# Tracing side-chain changes in a nanobody against an alpha/beta hydrolase

The target was an alpha/beta hydrolase: MKAKRTKINDIPAIIAGEPSDKAFLYIHGKMGYKEEAYNFAQYACPQGYQVIAIDLPEHGDRKNSKEKLLPWMAAPEIKRTYELLSERYSSISVCAVSIGTWFSMLALQDKKIDKAMFISPIVDMEKLICTMMEWAGVTEEELAERIKIPTDFGETLNWNYLSWVRKNPYKWDKPTDIIYGGKDNMTPRETIERFSKSCATTLTVMEKGEHWFHTPEQMKVLNRWMKANVQE

The starting nanobody, numbered sequentially along its chain, was: QVQLQESGGGLVQAGGSLRLSCAASGNTDRIGYMGWYRQAPGKEREFVAGIYAFAPNYADSVKGRFTISRDNAKNTVYLQMNSLKPEDTAVYYCAATDRLTGPEYWGQGTQVTVSS

Predicted structure:
């Protein structure tokens, strides 16, 4: 598969596939990086797409950056990337993972997207933050007072982040294919089912799948889903 | 390269508790998943608990008894094991996964023995 490393608006990026008028923009999740897109590209590129992937703040080639993975940073970067791509491609689709799905929806809700493919999406960030507060034994009153509370699972709860989420709803009406793990502990089943009824074209559930598909069996299911859904 | 070092194993009576630790060193910047697996004599290695970013997940056999936690500043995960049973006897292995390469990094293992 043909691939090159580049920068898009000074953001580290890769471009995979032969020149085409059709593109998939690939947005990784937390703890991810742009090279993950090569797995997706092996299915998308034979269908005539180029796959463009960027590193989000704090990730990949930006791991030592002072920029933090925040929605008011990531979403504008995705939007600007889309705008540049719209000058070169007549068809733009999105593949996104976990928190990258939420950032993509924030950035692209008012843009022309031919389709979206979402892997383990985050569709209710407020609910997820409240779930993390529950895991940490942190009340809303405590968080509002202390602003930032570190946890024993590697995250710092942030009142300003929660407040921003509440003030910045999104509306997503794009054709969307979803794969969801039935054991996903970040997005409740009822939440993803409600989201998929409002906008999704398909919802594929692997009942024993996790939030992150990583075992050989989970990867077989994910890869089959990718191959099936990149076809027109 | 990533190296994983487990500690905290030992011998304990049924109903007791142990806390395992796994420290990661080396090129840890692309490690998103860390977890614990175990292997009893004559059995295949099986999943126990894992944490991806901040979300814990557990095998059904240990839910409610084991708790996984993570200290990102120390690149360390912990497994608090309560209400231990003889069937929890195994070598416990720490694992970490680089999202790009797929292959997991494995520690050398720590023995946990639960006597009746």
């Amino acid at each position: 598969m043909k691939a090159k490393r580049t920068k898009i608006n000074d953001i580290p990026a890769i471009i995979a596939g032969e020149p085409s008028d059709k593109a998939f923009l690939y947005i990784h999740g937390k703890m991810g990086y742009k090279e993950e897109a090569y797995n997706f590209a092996q299915y998308a590129c034979p269908q005539g797409y180029q796959v463009i992937a960027i590193d989000l703040p704090e990730h990949g080639d930006r791991k030592n950056s002072k920029e933090k993975l925040l929605p008011w940073m990531a979403a504008p970067e995705i939007k600007r990337t889309y705008e540049l791509l719209s000058e070169r491609y007549s068809s733009i689709s999105v593949c996104a993972v976990s928190i990258g799905t939420w950032f993509s929806m924030l950035a692209l809700q008012d843009k022309k997207i031919d389709k979206a493919m979402f892997i383990s999406p985050i569709v209710d960030m407020e609910k997820l933050i409240c779930t993390m507060m529950e895991w940490a034994g942190v009340t809303e009153e405590e968080l509002a007072e202390r602003i930032k509370i570190p946890t024993d699972f590697g995250e710092t709860l942030n009142w300003n982040y929660l407040s921003w989420v509440r003030k910045n709803p999104y509306k997503w009406d794009k054709p969307t294919d979803i794969i969801y793990g039935g054991k996903d502990n970040m997005t409740p089943r009822e939440t993803i089912e409600r989201f998929s009824k409002s906008c999704a074209t398909t919802l594929t559930v692997m009942e024993k799948g996790e939030h992150w598909f990583h075992t050989p069996e989970q990867m077989k299911v994910l890869n089959r889903w990718m191959k099936a859904n990149v076809q027109e | 390269q990533v190296q994983l070092q487990e500690s905290g194993g030992g011998l304990v009576q049924a109903g007791g508790s142990l806390r395992l630790s796994c420290a990661a060193s080396g090129n840890t910047d692309r490690i998103g998943y860390m977890g614990w697996y175990r292997q009893a004599p004559g059995k295949e290695r099986e999943f126990v608990a894992g944490i991806y970013a901040f979300a814990p997940n557990y095998a059904d056999s240990v839910k409610g008894r084991f708790t996984i936690s993570r200290d990102n500043a120390k690149n360390t995960v912990y497994l608090q094991m309560n209400s231990l049973k003889p069937e929890d006897t195994a070598v416990y292995y720490c694992a970490a996964t680089d999202r790009l390469t797929g292959p997991e990094y494995w520690g050398q293992g720590t023995q946990v023995t639960v006597s009746s």

All structures and shifts in binding described here were computed by a model, and none was measured.

## 1. I51->E

In the nanobody's CDR2, I51 rested against target F153. Glutamate here decreased predicted affinity, and the mutant could not be placed reliably on the target. A charged group was probably a poor partner for the aromatic ring.

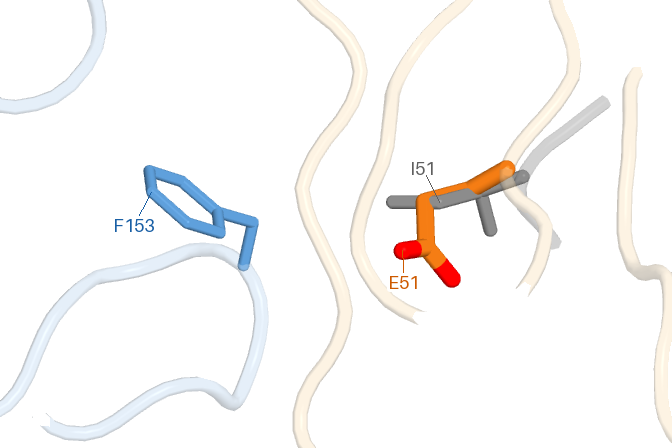
I51->E beside target F153, with the old side chain in gray, the new one in orange and the target in blue. Dashes in these pictures mark polar contacts in a single prediction; some don't hold up in repeat predictions, and the text doesn't count them.

## 2. I51->L/N57->G

This mutant altered two CDR2 residues: I51, next to target F153, and N57, hydrogen-bonded to target E210. Predicted affinity decreased, with no dependable pose. Leucine's different branching or glycine's missing side chain could have been responsible.

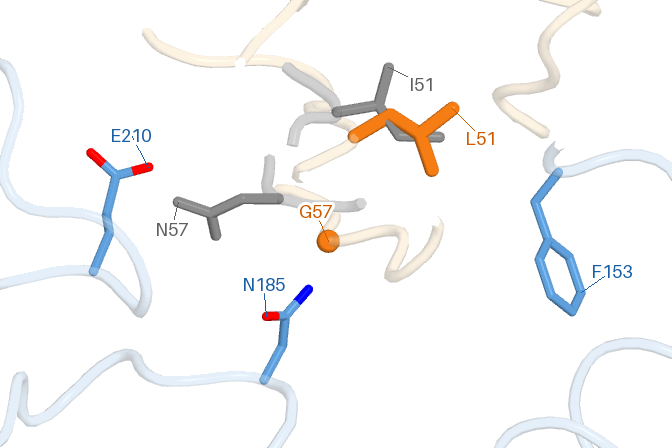
I51->L/N57->G with target F153, N185 and E210.

## 3. A55->V

A55 in CDR2 lay against target M186. With valine, predicted affinity decreased. The mutant's placement was uncertain, but there may have been too little room for a branched side chain.

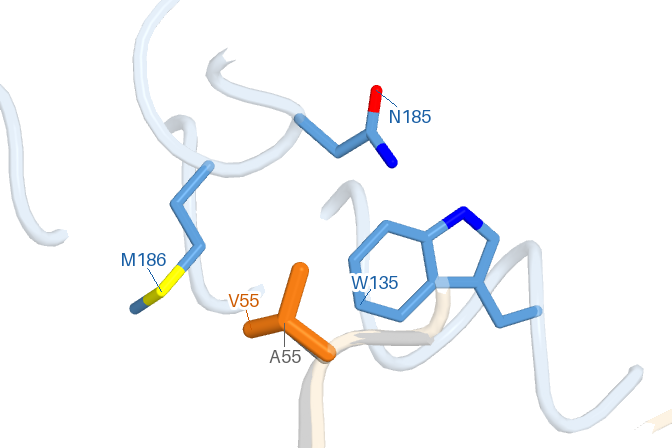
A55->V near target W135, N185 and M186.

## 4. F54->D

The ring of CDR2 residue F54 sat among target K30, L128, M132, W135, F153, E155 and M186. Aspartate brought a large decrease in predicted affinity, and no convincing complex emerged. A short carboxylate presumably could not fill this mostly hydrophobic pocket, and would be costly to pull out of water.

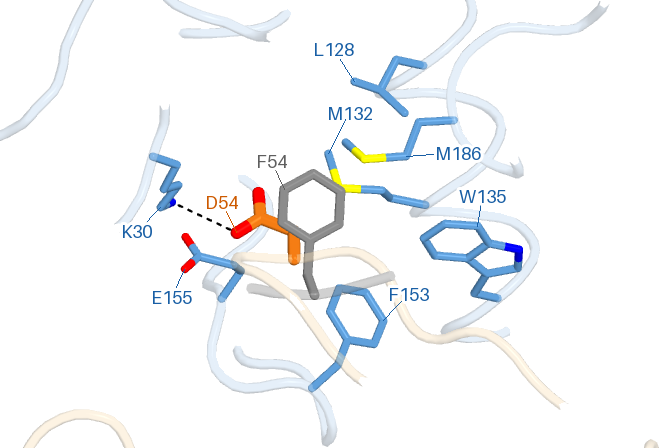
F54->D among target residues including L128, M132, W135, F153 and M186.

## 5. L100->Y

In CDR3, L100 touched target Y33 and E35, and its backbone hydrogen-bonded to that tyrosine. Predicted affinity decreased, leaving the pose unresolved. A longer, rigid ring might have displaced the loop and strained the backbone bond.

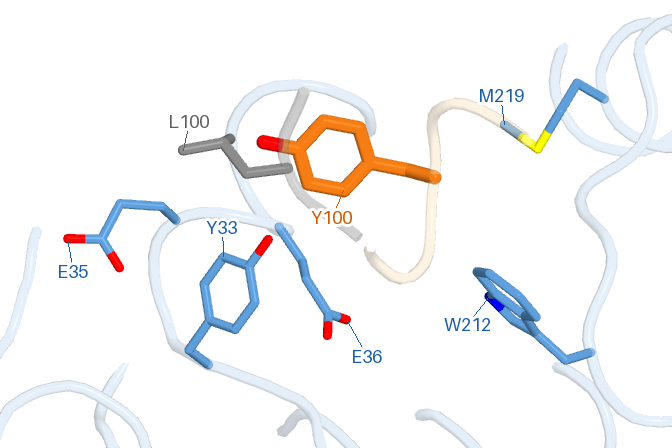
L100->Y overlaid on the parent's pose, with target Y33, E35, E36, W212 and M219.

## 6. R30->K

R30 in CDR1 leaned on target Y33. Predicted affinity was essentially unchanged, so the parent was kept. Lysine touched the same ring, suggesting that this contact did not need arginine's guanidinium group.

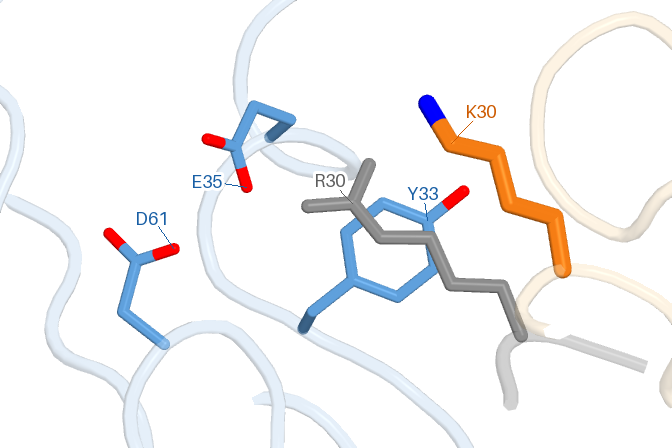
R30->K with target Y33, E35 and D61.

## 7. Y33->E

The nanobody's own Y33, in CDR1, contacted target W212 and H214. Predicted affinity decreased sharply, and the model found no trustworthy pose. Glutamate likely gave up aromatic packing while bringing negative charge toward target E210.

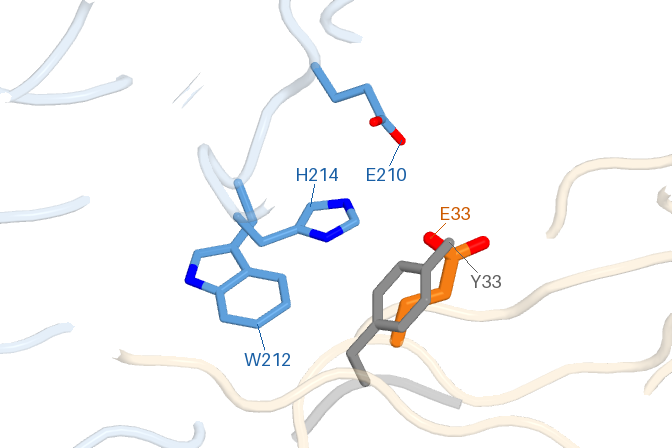
Nanobody Y33->E beside target E210, W212 and H214.

## 8. Y33->I/Y52->H

Nanobody Y33, against target W212 and H214, changed together with CDR2 residue Y52, which touched target H211 and W212 and hydrogen-bonded to the backbone of target K30. The pair decreased predicted affinity. New contacts could not be assigned, though either smaller side chain may have covered target W212 less well.

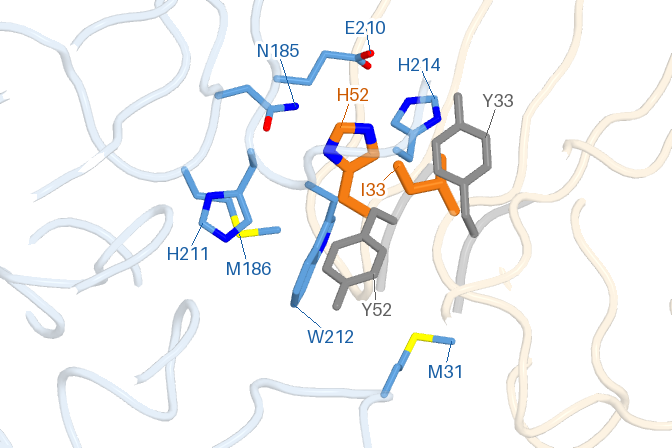
Y33->I/Y52->H with target residues including H211, W212 and H214.

## 9. R99->I

R99 in CDR3 formed a salt bridge with target E36 and lay along target G32, Y33 and W212. A decrease in predicted affinity followed, without a reliable pose. Isoleucine lacks arginine's reach and charge, so the salt bridge was a plausible loss.

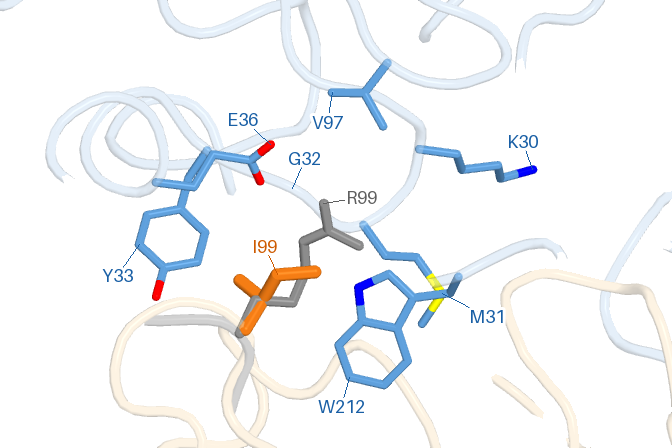
R99->I with target residues including G32, Y33, E36 and W212.

## 10. R30->S/Y52->D

Nanobody R30 touched target Y33, while Y52 engaged target H211, W212 and the K30 backbone. Replacing both decreased predicted affinity and left the binding mode unclear. Both mutants lacking Y52 had now fared worse, hinting that its ring and hydroxyl mattered, but each carried a second change.

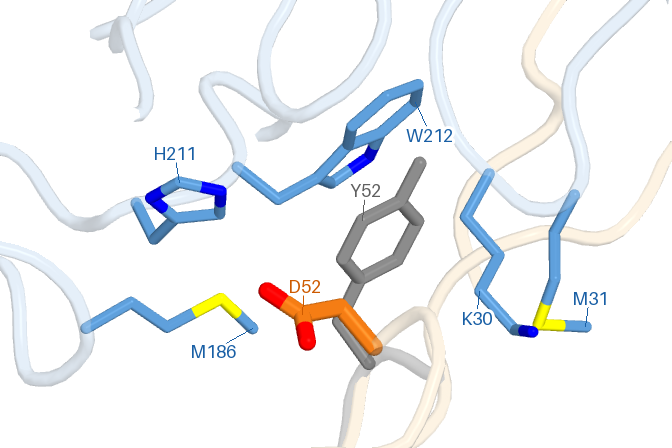
Y52->D with target K30, M31, M186, H211 and W212.

## 11. E104->Q

E104 in CDR3 had no lasting contact with the target. Predicted affinity stayed about level, and the change was not kept. Glutamine also stayed clear, although nanobody L100 gained a contact with target E36. The charge at position 104 seemed to matter little.

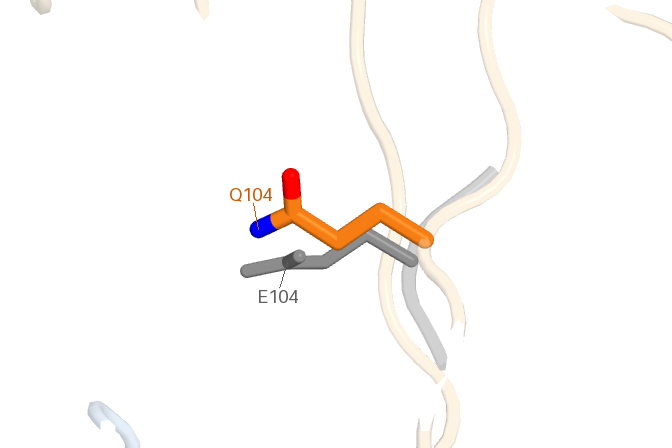
E104->Q, with no target residue near enough to show.

## 12. D98->H

D98 in CDR3 made a hydrogen bond to target Y33. Histidine decreased predicted affinity and gave no well-defined complex. The bulkier ring may have disturbed that bond or the shape of the loop.

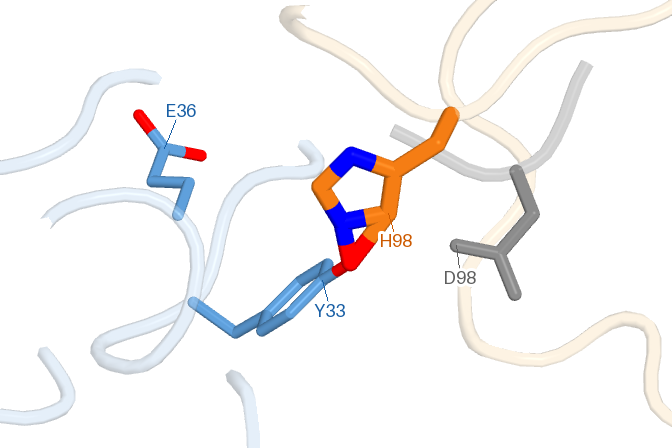
D98->H near target Y33 and E36.

## 13. A53->W

A53 in CDR2 only grazed target M31 and F153. Predicted affinity increased greatly, and this mutant replaced the starting nanobody as the parent.

Tryptophan reached target K30, I99, E155 and M186 and hydrogen-bonded to E155. Nanobody Y52 also gained contact with target M186, while R30 came near the like-charged target R5. Alanine had apparently left a cavity unfilled, and the indole suited it by offering both a broad nonpolar surface and a hydrogen-bond donor.

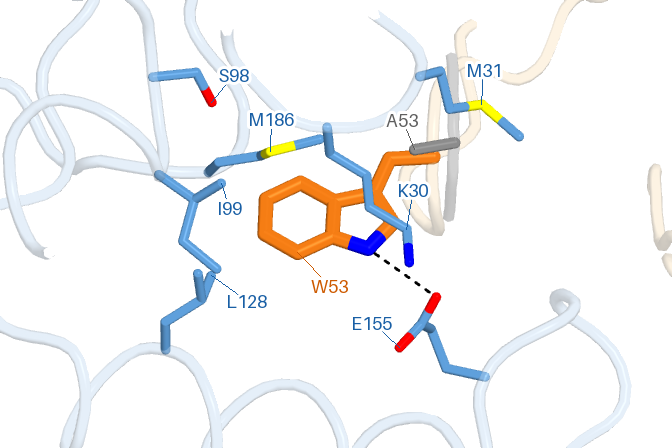
A53->W among target residues including K30, I99, E155 and M186.

## 14. T97->V/G102->R

In CDR3 of the new parent, T97 rested on target W212 and G102 just brushed target H214. Together the changes increased predicted affinity, and both were carried forward.

V97 kept the contact with target W212, while R102 stretched across target W212, H214 and M219 and hydrogen-bonded to the F213 backbone. In CDR1, R30 no longer approached target R5 or Y33, and nanobody Y33 lost touch with target H214. Arginine's new contacts offered one explanation and valine's less polar surface another, but neither change was tested alone.

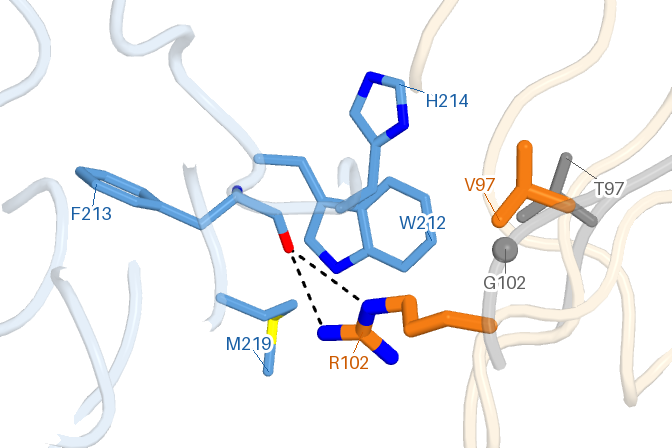
T97->V/G102->R with target W212, F213, H214 and M219.

## 15. P103->E

P103 in CDR3 made no consistent contact with the target. Glutamate produced an increase in predicted affinity, making this mutant the parent. E103 formed no steady contact either, so the contacts did not explain the gain. An effect on loop flexibility or overall charge was possible.

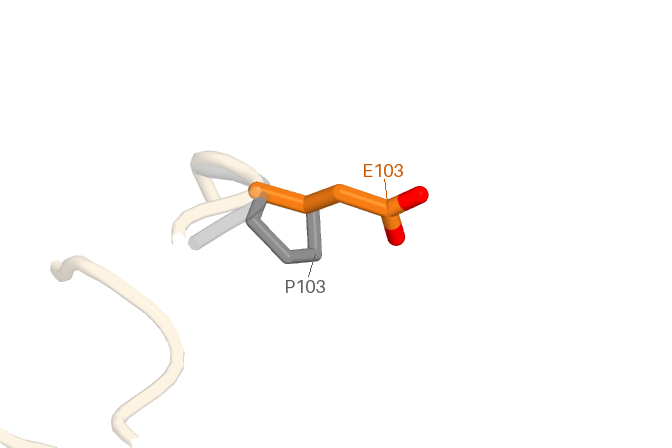
P103->E, with no target residue close enough to draw.

## 16. D98->F

In this parent, CDR3 residue D98 only skimmed target W212. Predicted affinity decreased with phenylalanine, and the parent was retained.

F98 likewise hardly reached target W212. In CDR2, Y52, W53 and F54 gained contacts with target M186, I122 and E155, respectively. However, hydrogen bonds were lost between the nanobody's D29 backbone and target Y33, and between its R99 and the target M31 backbone. Since histidine had also fared worse, aspartate may have supported a loop arrangement that rings disturbed.

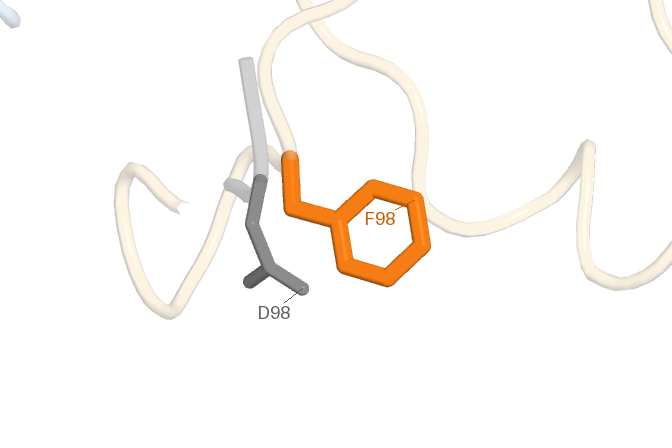
D98->F, with no target residue within drawing range.

## What the predictions favored

The best design carried A53->W/T97->V/G102->R/P103->E and showed a large increase in predicted affinity over the start, with a confidently modelled interface.

Its sequence was: QVQLQESGGGLVQAGGSLRLSCAASGNTDRIGYMGWYRQAPGKEREFVAGIYWFAPNYADSVKGRFTISRDNAKNTVYLQMNSLKPEDTAVYYCAAVDRLTREEYWGQGTQVTVSS

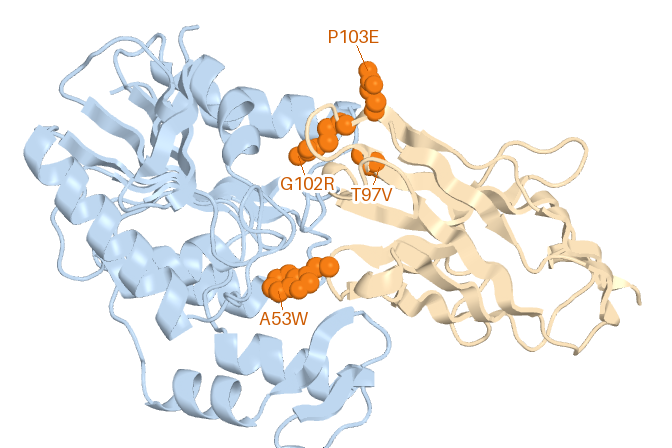
The whole final complex, with the target in pale blue, the nanobody in pale orange and the side chains changed from the start as orange spheres.

The predictions favored an aromatic core in CDR2: F54 in the target's hydrophobic pocket around L128, M132, W135 and F153, and W53 beside it, bonded to target E155. Around that core, they preferred a nonpolar I51 and a small A55.

Target W212 was a second focus, surrounded by nanobody Y33, Y52, V97, R99 and R102. Rings at 33 and 52 and long arginines at 99 and 102 suited this region, with R99 also pairing with target E36, although positions 52, 97 and 102 were only changed in double mutants. Elsewhere in CDR3, the model preferred aspartate at 98, leucine at 100 and, for unclear reasons, glutamate at 103.

The predictions most strongly disfavored acids in place of the nanobody's F54 and Y33 rings. They also argued against glutamate at 51, isoleucine at 99 and extra bulk at 55, 98 or 100. Added size helped most clearly at 53, where a small residue seemed to face open space with a hydrogen-bond partner within reach.